Interviewer: The target is a stress-response A/B barrel domain-containing protein from Porphyromonas.

Target sequence: MIRHIVMFKLKEELSERDLTDIISRAKTELEALVPKIDVLRDLKVYTNVNPKEEYHFSLIADLDKFEDVEVYALHPDHMAIVTGLIKPNLAKRACVDIVV

Starting nanobody, numbered sequentially along the chain: QVQLQESGGGLVQAGGSLRLSCAASGSTFKINMRGWYRQAPGKEREFVATITRSGRTFYADSVKGRFTISRDNAKNTVYLQMNSLKPEDTAVYYCAVIIRDDDDNGVYDIYWGQGTQVTVSS

Co-folded model of the target and the binder:
């Protein structure tokens, strides 16, 4: 099984209210992909509680195999969230894909 | 970067067919997915159909069974065969390519053509 782990830093010019609203919307919309995307076993969004770290939130998704990560990433419902919500507000992203 | 050239739009009666083409040139090795979106007057641009580099296809529910996406990798061209056209299919159809931008934190982004008008009369 593959665990897809992504960390997101949002743009510095966003207010704390905007950050909270964007993260809440991202959680709702990204987690709703699970019933829509066949290869996606699970997806959870977590807020970073460590104020010393620069990333604001993370996503953890579980898939059967590594080839499924691209299928998930390019799925039109996922791309709608990326282009409509994530990319306009994103400063920095990091990702690892691990075998579990 | 990538240049997109759409063709195949036009006027057709309901029940008819059209085939859209989109040729890509430039840095085409970066394209992960190709496809079509459409925008009707006064509406937001909506997904129609896409095909990945590996050949996996996705369709909007409103076009399943009527539209077929295909590609010719040698010509860097994606096609949309539109059958059983309805007046509700009237829109500007945009060729789209999806590229993973490694310089932009590995985020996927969509690049658009200029669009081609499809008009379905009753």
């Amino acid at each position: 099984m593959i665990r897809h782990i992504v960390m997101f830093k949002l743009k510095e010019e966003l207010s704390e209210r905007d950050l909270t609203d964007i993260i809440s919307r991202a959680k709702t919309e990204l987690e709703a992909l699970v019933p829509k995307i066949d290869v996606l076993r699970d997806l959870k969004v977590y807020t970073n509680v460590n104020p010393k770290e620069e990333y604001h939130f993370s996503l953890i998704a579980d898939l059967d195999k590594f080839e499924d990560v691209e299928v998930y990433a390019l799925h039109p419902d996922h791309m709608a969230i990326v282009t409509g919500l994530i990319k306009p507000n994103l400063a920095k992203r990091a990702c690892v894909d691990i075998v579990v | 970067q990538v240049q997109l050239q759409e063709s195949g739009g036009g006027l057709v009666q309901a029940g008819g067919s059209l085939r859209l083409s989109c040729a890509a040139s430039g840095s085409t090795f970066k394209i992960n997915m190709r496809g079509w979106y459409r925008q009707a007057p006064g509406k937001e641009r909506e997904f129609v159909a896409t095909i990945t580099r590996s050949g996996r296809t996705f369709y909007a529910d409103s076009v399943k069974g009527r539209f077929t996406i295909s590609r010719d990798n040698a010509k860097n061209t994606v096609y949309l065969q539109m059958n059983s056209l309805k007046p509700e299919d009237t829109a500007v159809y945009y060729c789209a390519v999806i590229i993973r931008d490694d310089d932009d934190n590995g985020v996927y982004d969509i690049y658009w053509g200029q669009g081609t008008q499809v008009t379905v009369s009753s």

Designer: Every structure and outcome here is a model's prediction, and none is a measurement.

Interviewer: Take G106F/Y108H in the binder's CDR3. G106 grazes target R93, and Y108 rests on target A73, L74 and M79. Is the variant expected to keep, gain or lose binding?

Designer: It is likely to lose binding, and no reliable pose emerges. Phenylalanine may crowd the loop, or the smaller, more polar histidine may cover that hydrophobic patch poorly. The starting design remains the parent, the best so far.

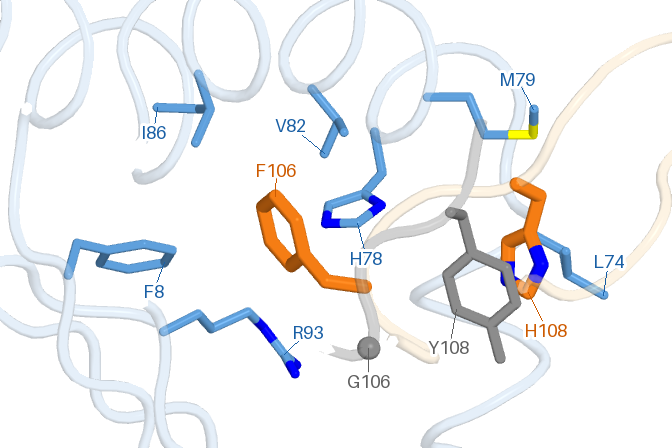
G106F/Y108H near target L74, M79 and R93, with old side chains gray, new ones orange and target residues blue. In every panel, a dashed line is a polar contact in that particular model; only those that persist from model to model count as bonds in the text.

Interviewer: What is the expected outcome of G106F/D109Y relative to the parent? Binder D109 lies against target K87 and forms a salt bridge with it.

Designer: Binding is likely impaired, again without a trustworthy pose. Tyrosine cannot replace that charge pairing, though G106F could also be responsible.

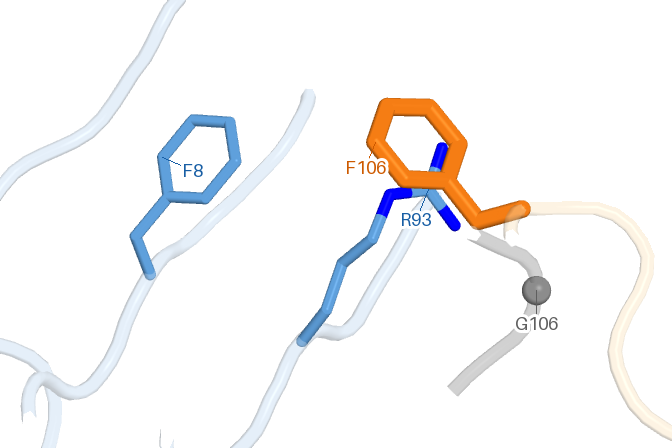
G106F near target F8 and R93.

Interviewer: Is the binder improved by F58E/I98G? F58, in CDR2, sits on target H75 and P76, while I98, in CDR3, meets target L74 and M79.

Designer: It appears not; predicted binding worsens and the placement becomes uncertain. Both mutations remove hydrophobic surface, which this part of the target probably needs.

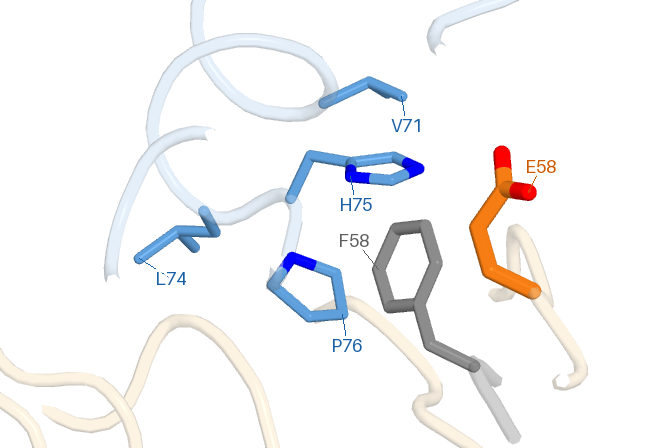
F58E beside target V71, L74, H75 and P76.

Interviewer: How does F58V/G106F affect the favourability of binding? It replaces the ring on target H75 and P76 and the glycine near target R93.

Designer: It goes down sharply in the prediction, with no dependable pose. Valine may be too short to stand in for the ring. G106F has now featured in several losses, though never alone.

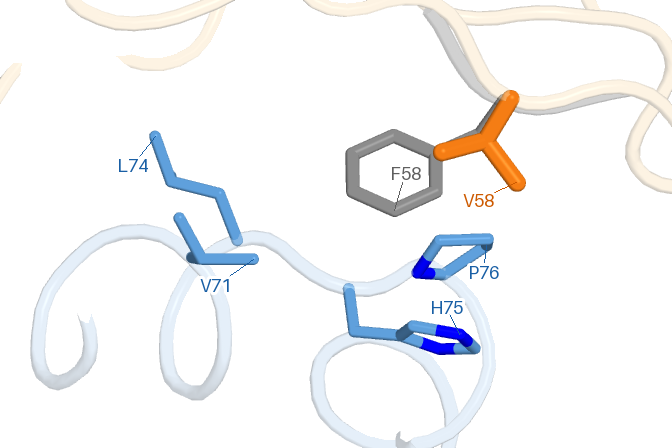
F58V, laid onto the parent's pose, beside target V71, L74, H75 and P76.

Interviewer: Would F58W/N105F keep, gain or lose binding? Besides that same ring, it changes CDR3's N105, which contacts target K92 and R93 and has a backbone hydrogen bond to R93.

Designer: It is likely to gain binding, and becomes the parent. W58 holds target H75 and P76 and also reaches L74, plausibly through its broader ring. F105 keeps the backbone bond but loses the packing. The contacts point toward tryptophan, although the mutations are not separated.

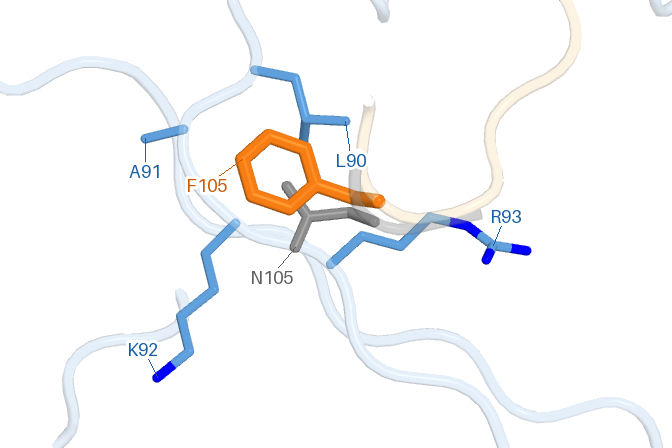
N105F beside target L90, A91, K92 and R93.

Interviewer: How should W58F/F105W compare with this parent, where W58 spans target L74, H75 and P76, and F105 bonds to target R93?

Designer: Binding is likely impaired. F58 gives up target L74. W105 keeps the R93 bond, packs against K92 and R93, and adds a hydrogen bond to the target's A91 backbone. Those additions evidently fall short, hinting that tryptophan is more useful at 58.

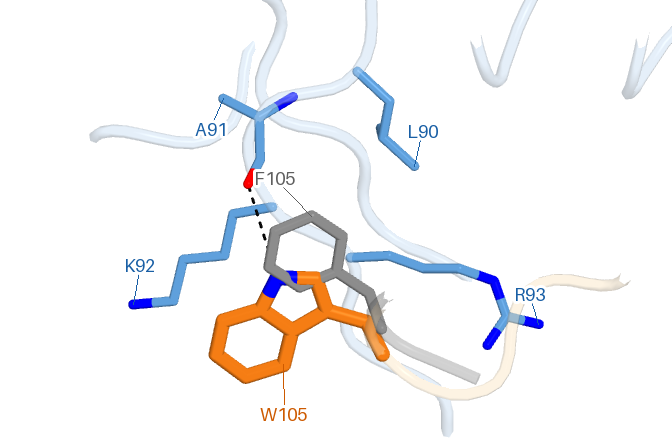
F105W beside target L90, A91, K92 and R93.

Interviewer: Does G106A/Y108H improve the binder? The glycine still skims target R93, and the tyrosine covers target A73, L74 and M79.

Designer: Apparently not; predicted binding worsens. H108 retains only L74, and A106 gains nothing. Binder F105 also loses its backbone bond, and D109 its packing on target K87. Reduced coverage and a shifted loop could both contribute.

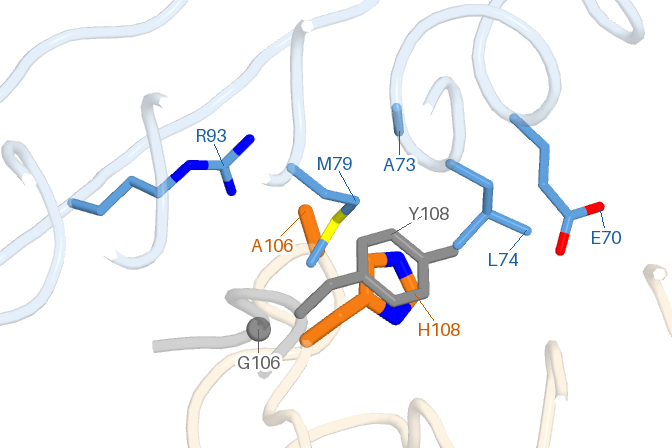
G106A/Y108H near target A73, L74, M79 and R93.

Interviewer: What happens to the favourability of binding with I98Y/Y108F? In this parent, I98 touches target M79, and Y108 touches target A73, L74 and M79.

Designer: It is predicted to go down. Y98 still meets M79, but F108 loses A73, and binder I110 comes away from M79. The bulkier residue at 98 may disturb its neighbours, or the hydroxyl at 108 may matter.

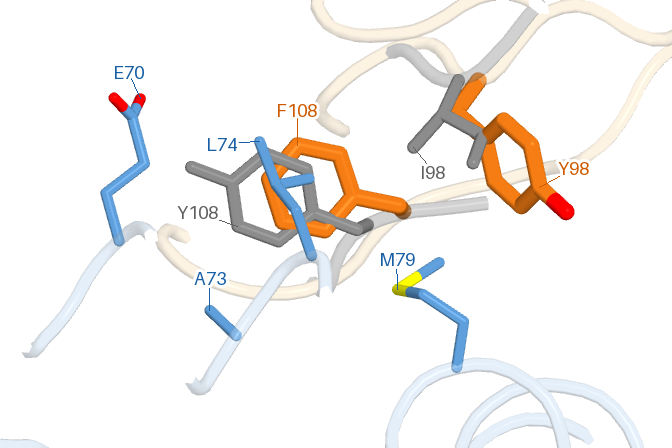
I98Y/Y108F near target E70, A73, L74 and M79.

Interviewer: Should T50I/Y108H keep, gain or lose binding? T50, in CDR2, has no consistent target contact, and Y108 sits on the same patch as before.

Designer: It is likely to lose a great deal, and no convincing pose remains. Every variant with H108 has fared worse, suggesting tyrosine fits better, but I50 might also disturb the nanobody itself.

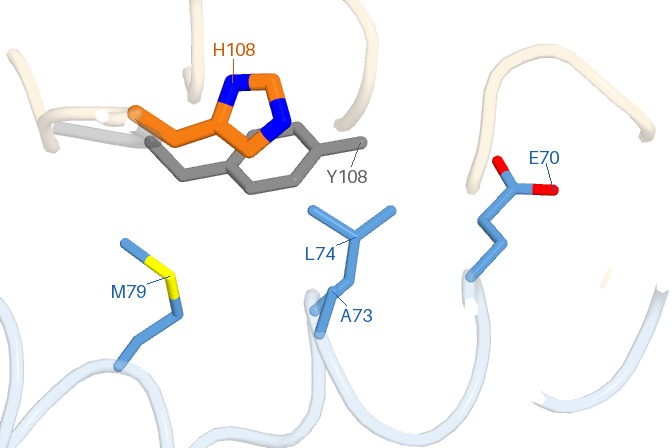
Y108H beside target E70, A73, L74 and M79.

Interviewer: Give the expected outcome of W58Y/I110N. W58 covers target L74, H75 and P76, and CDR3's I110 contacts target M79 and T83.

Designer: Binding is likely much impaired, with the pose unresolved. Tyrosine offers a smaller ring, and asparagine puts a polar amide where a hydrocarbon side chain meets methionine. Either could be costly.

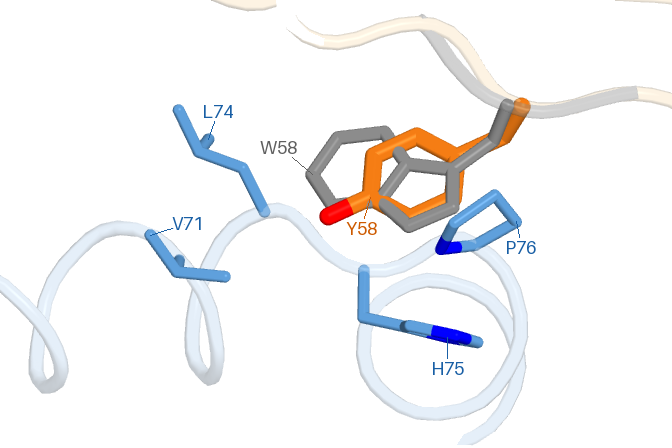
W58Y beside target V71, L74, H75 and P76.

Interviewer: Is R56Y/G106I an improvement? R56, in CDR2, leans on target V71, and G106 only brushes target R93.

Designer: It appears not; modelled binding worsens. Y56 keeps V71 and I106 packs against R93. Binder T52 gains target L74, and Y108 gains a backbone bond to target K87. However, F105's backbone bond goes, as does the packing of D109 on target K87 and I110 on target M79. Alanine at 106 accompanies similar losses, so the loop may need glycine's flexibility or small size.

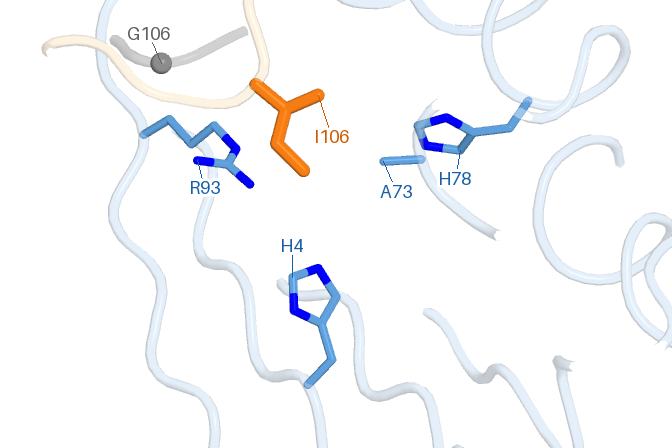
G106I near target H4, A73, H78 and R93.

Interviewer: How is the favourability of binding affected by R56V/V107L? R56 touches target V71, and CDR3's V107 touches target K87.

Designer: It goes up in the prediction, making this the parent. V56 has no lasting contact, while L107 reaches target V82, K87 and R93. Binder Y108 gains a backbone bond to K87, though D109 stops packing there. Leucine's extra reach probably suits valine and the hydrocarbon stems of lysine and arginine, but removing R56 may help too.

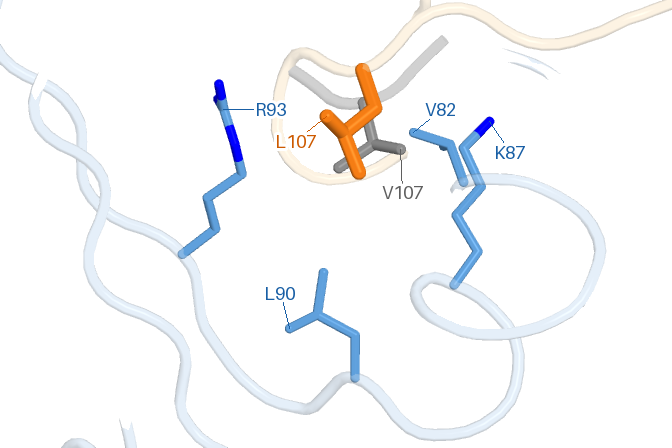
V107L beside target V82, K87, L90 and R93.

Interviewer: Is M33A/S54R expected to keep, gain or lose binding? M33, in CDR1, rests on target L74, and S54, in CDR2, makes no stable contact.

Designer: It is likely to gain binding, and both mutations carry forward. R54 forms a salt bridge with target E70 and a hydrogen bond to the target's E67 backbone. A33 still touches L74, and binder T52 joins it. The long, positive arginine seems suited to this acidic stretch of helix, while alanine may let CDR2 settle closer.

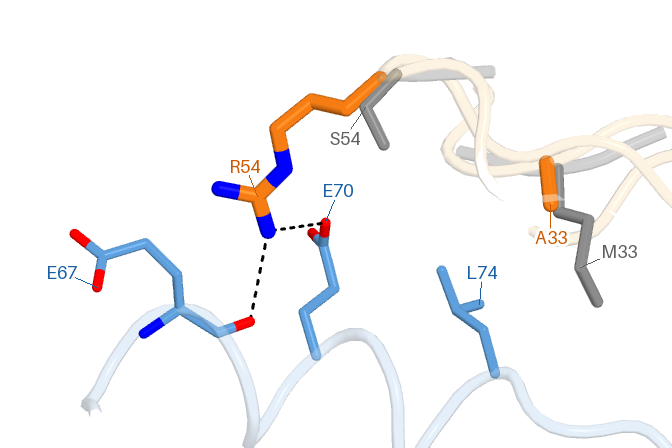
M33A/S54R near target E67, E70 and L74.

Interviewer: What do you expect of N32K/R100P relative to the new parent? N32, in CDR1, contacts target L74, and CDR3's R100 lies near the similarly charged target R93.

Designer: Binding is likely comparable, so the parent stays. K32 keeps L74, and P100 removes the like-charge pairing without making a steady contact. Binder D101 gains a salt bridge to target K87, but D104 loses its bridge and packing there, and F105 leaves target K92. These changes may cancel out.

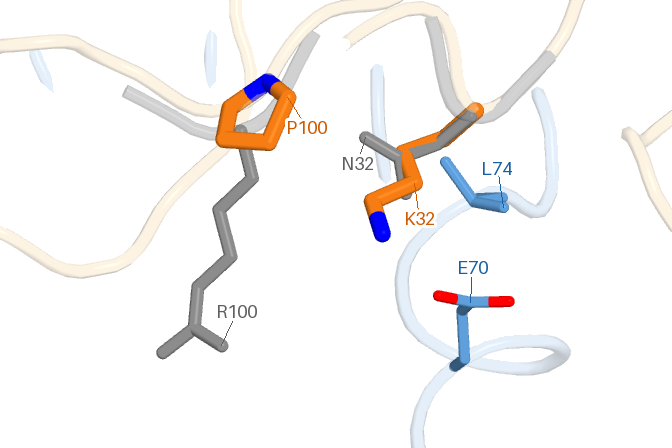
N32K/R100P with target E70 and L74.

Interviewer: Is the binder improved by N32K/R53T? N32 touches target L74, while R53, in CDR2, has no regular partner on the target.

Designer: It appears not; predicted binding hardly changes. K32 again meets L74, and T53 stays unengaged. Binder Y108 picks up a hydrogen bond to target E70, with no evident benefit.

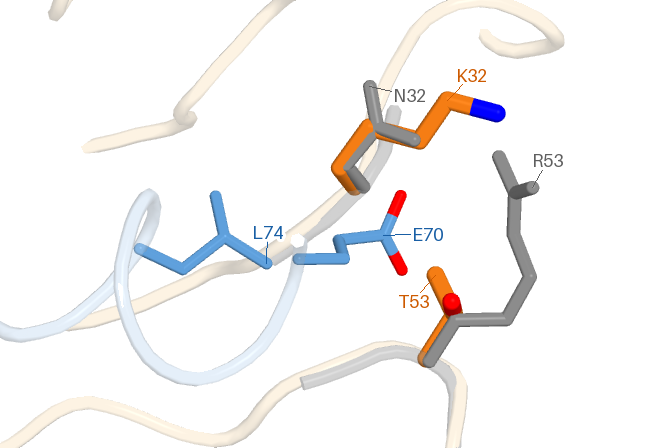
N32K/R53T with target E70 and L74.

Interviewer: How does I98T/F105N affect the favourability of binding? I98 now contacts target L74 and M79. F105 lies along target L90, A91, K92 and R93, with its backbone bond to R93.

Designer: It is predicted to be essentially unaffected. T98 keeps both contacts, perhaps because it is branched like isoleucine. N105 keeps only the backbone bond. Binder D104 also loses its packing on target K87, and Y108 its backbone bond there. The contacts do not explain why this costs so little, but the ring at 105 seems dispensable.

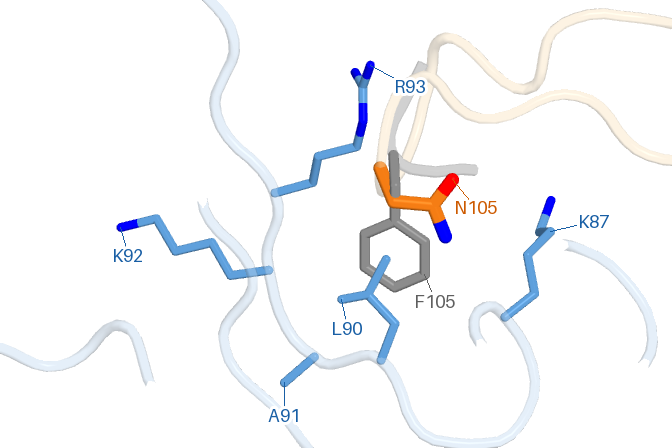
F105N beside target K87, L90, A91, K92 and R93.

Interviewer: Would K30S/D103E keep, gain or lose binding? Neither K30 in CDR1 nor D103 in CDR3 consistently touches the target.

Designer: It is likely to keep it. Neither replacement engages the target, which probably explains the indifference. The parent stands.

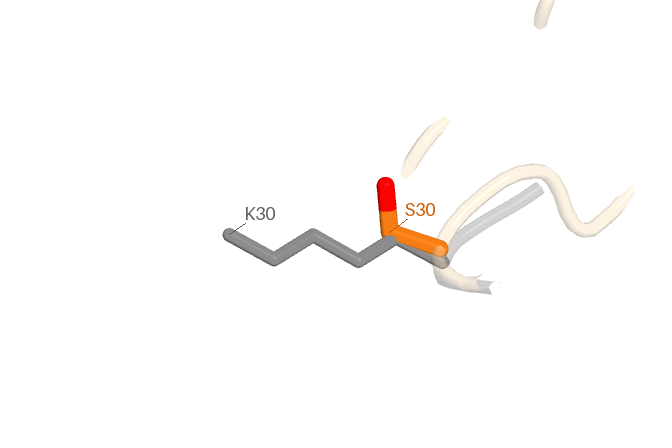
K30S, with no target residue close enough to be drawn.

Interviewer: Which design is best overall?

Designer: The one carrying M33A/S54R/R56V/F58W/N105F/V107L. It has a confidently modelled interface and is predicted to bind far better than the start.

Final sequence: QVQLQESGGGLVQAGGSLRLSCAASGSTFKINARGWYRQAPGKEREFVATITRRGVTWYADSVKGRFTISRDNAKNTVYLQMNSLKPEDTAVYYCAVIIRDDDDFGLYDIYWGQGTQVTVSS

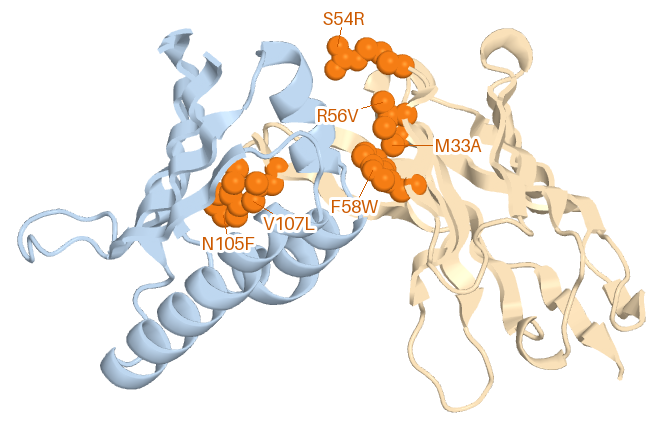
The whole final complex, with the target pale blue, the binder pale orange and side chains that differ from the start as orange spheres.

Interviewer: What does this target want from a binder?

Designer: The predictions favor close, largely hydrophobic coverage around target L74, P76 and M79. That means tryptophan at binder 58, tyrosine at 108, isoleucine at 110, and a compact branched residue at 98, with framework F47 resting on P76. Alanine suffices at 33.

Around that patch, they favor arginine at binder 54 for target E67 and E70, leucine at 107 for target V82, K87 and R93, and acidic residues at 104 and 109 near target K87. Binder 105 supplies a backbone bond to target R93 with several different side chains, and glycine is the preferred neighbour at 106.

They discourage smaller or charged residues at 58, histidine at 108, a polar amide at 110, glycine or a bulky ring at 98, and added bulk at 106. Since all the mutations come in pairs, each single-position preference remains an inference.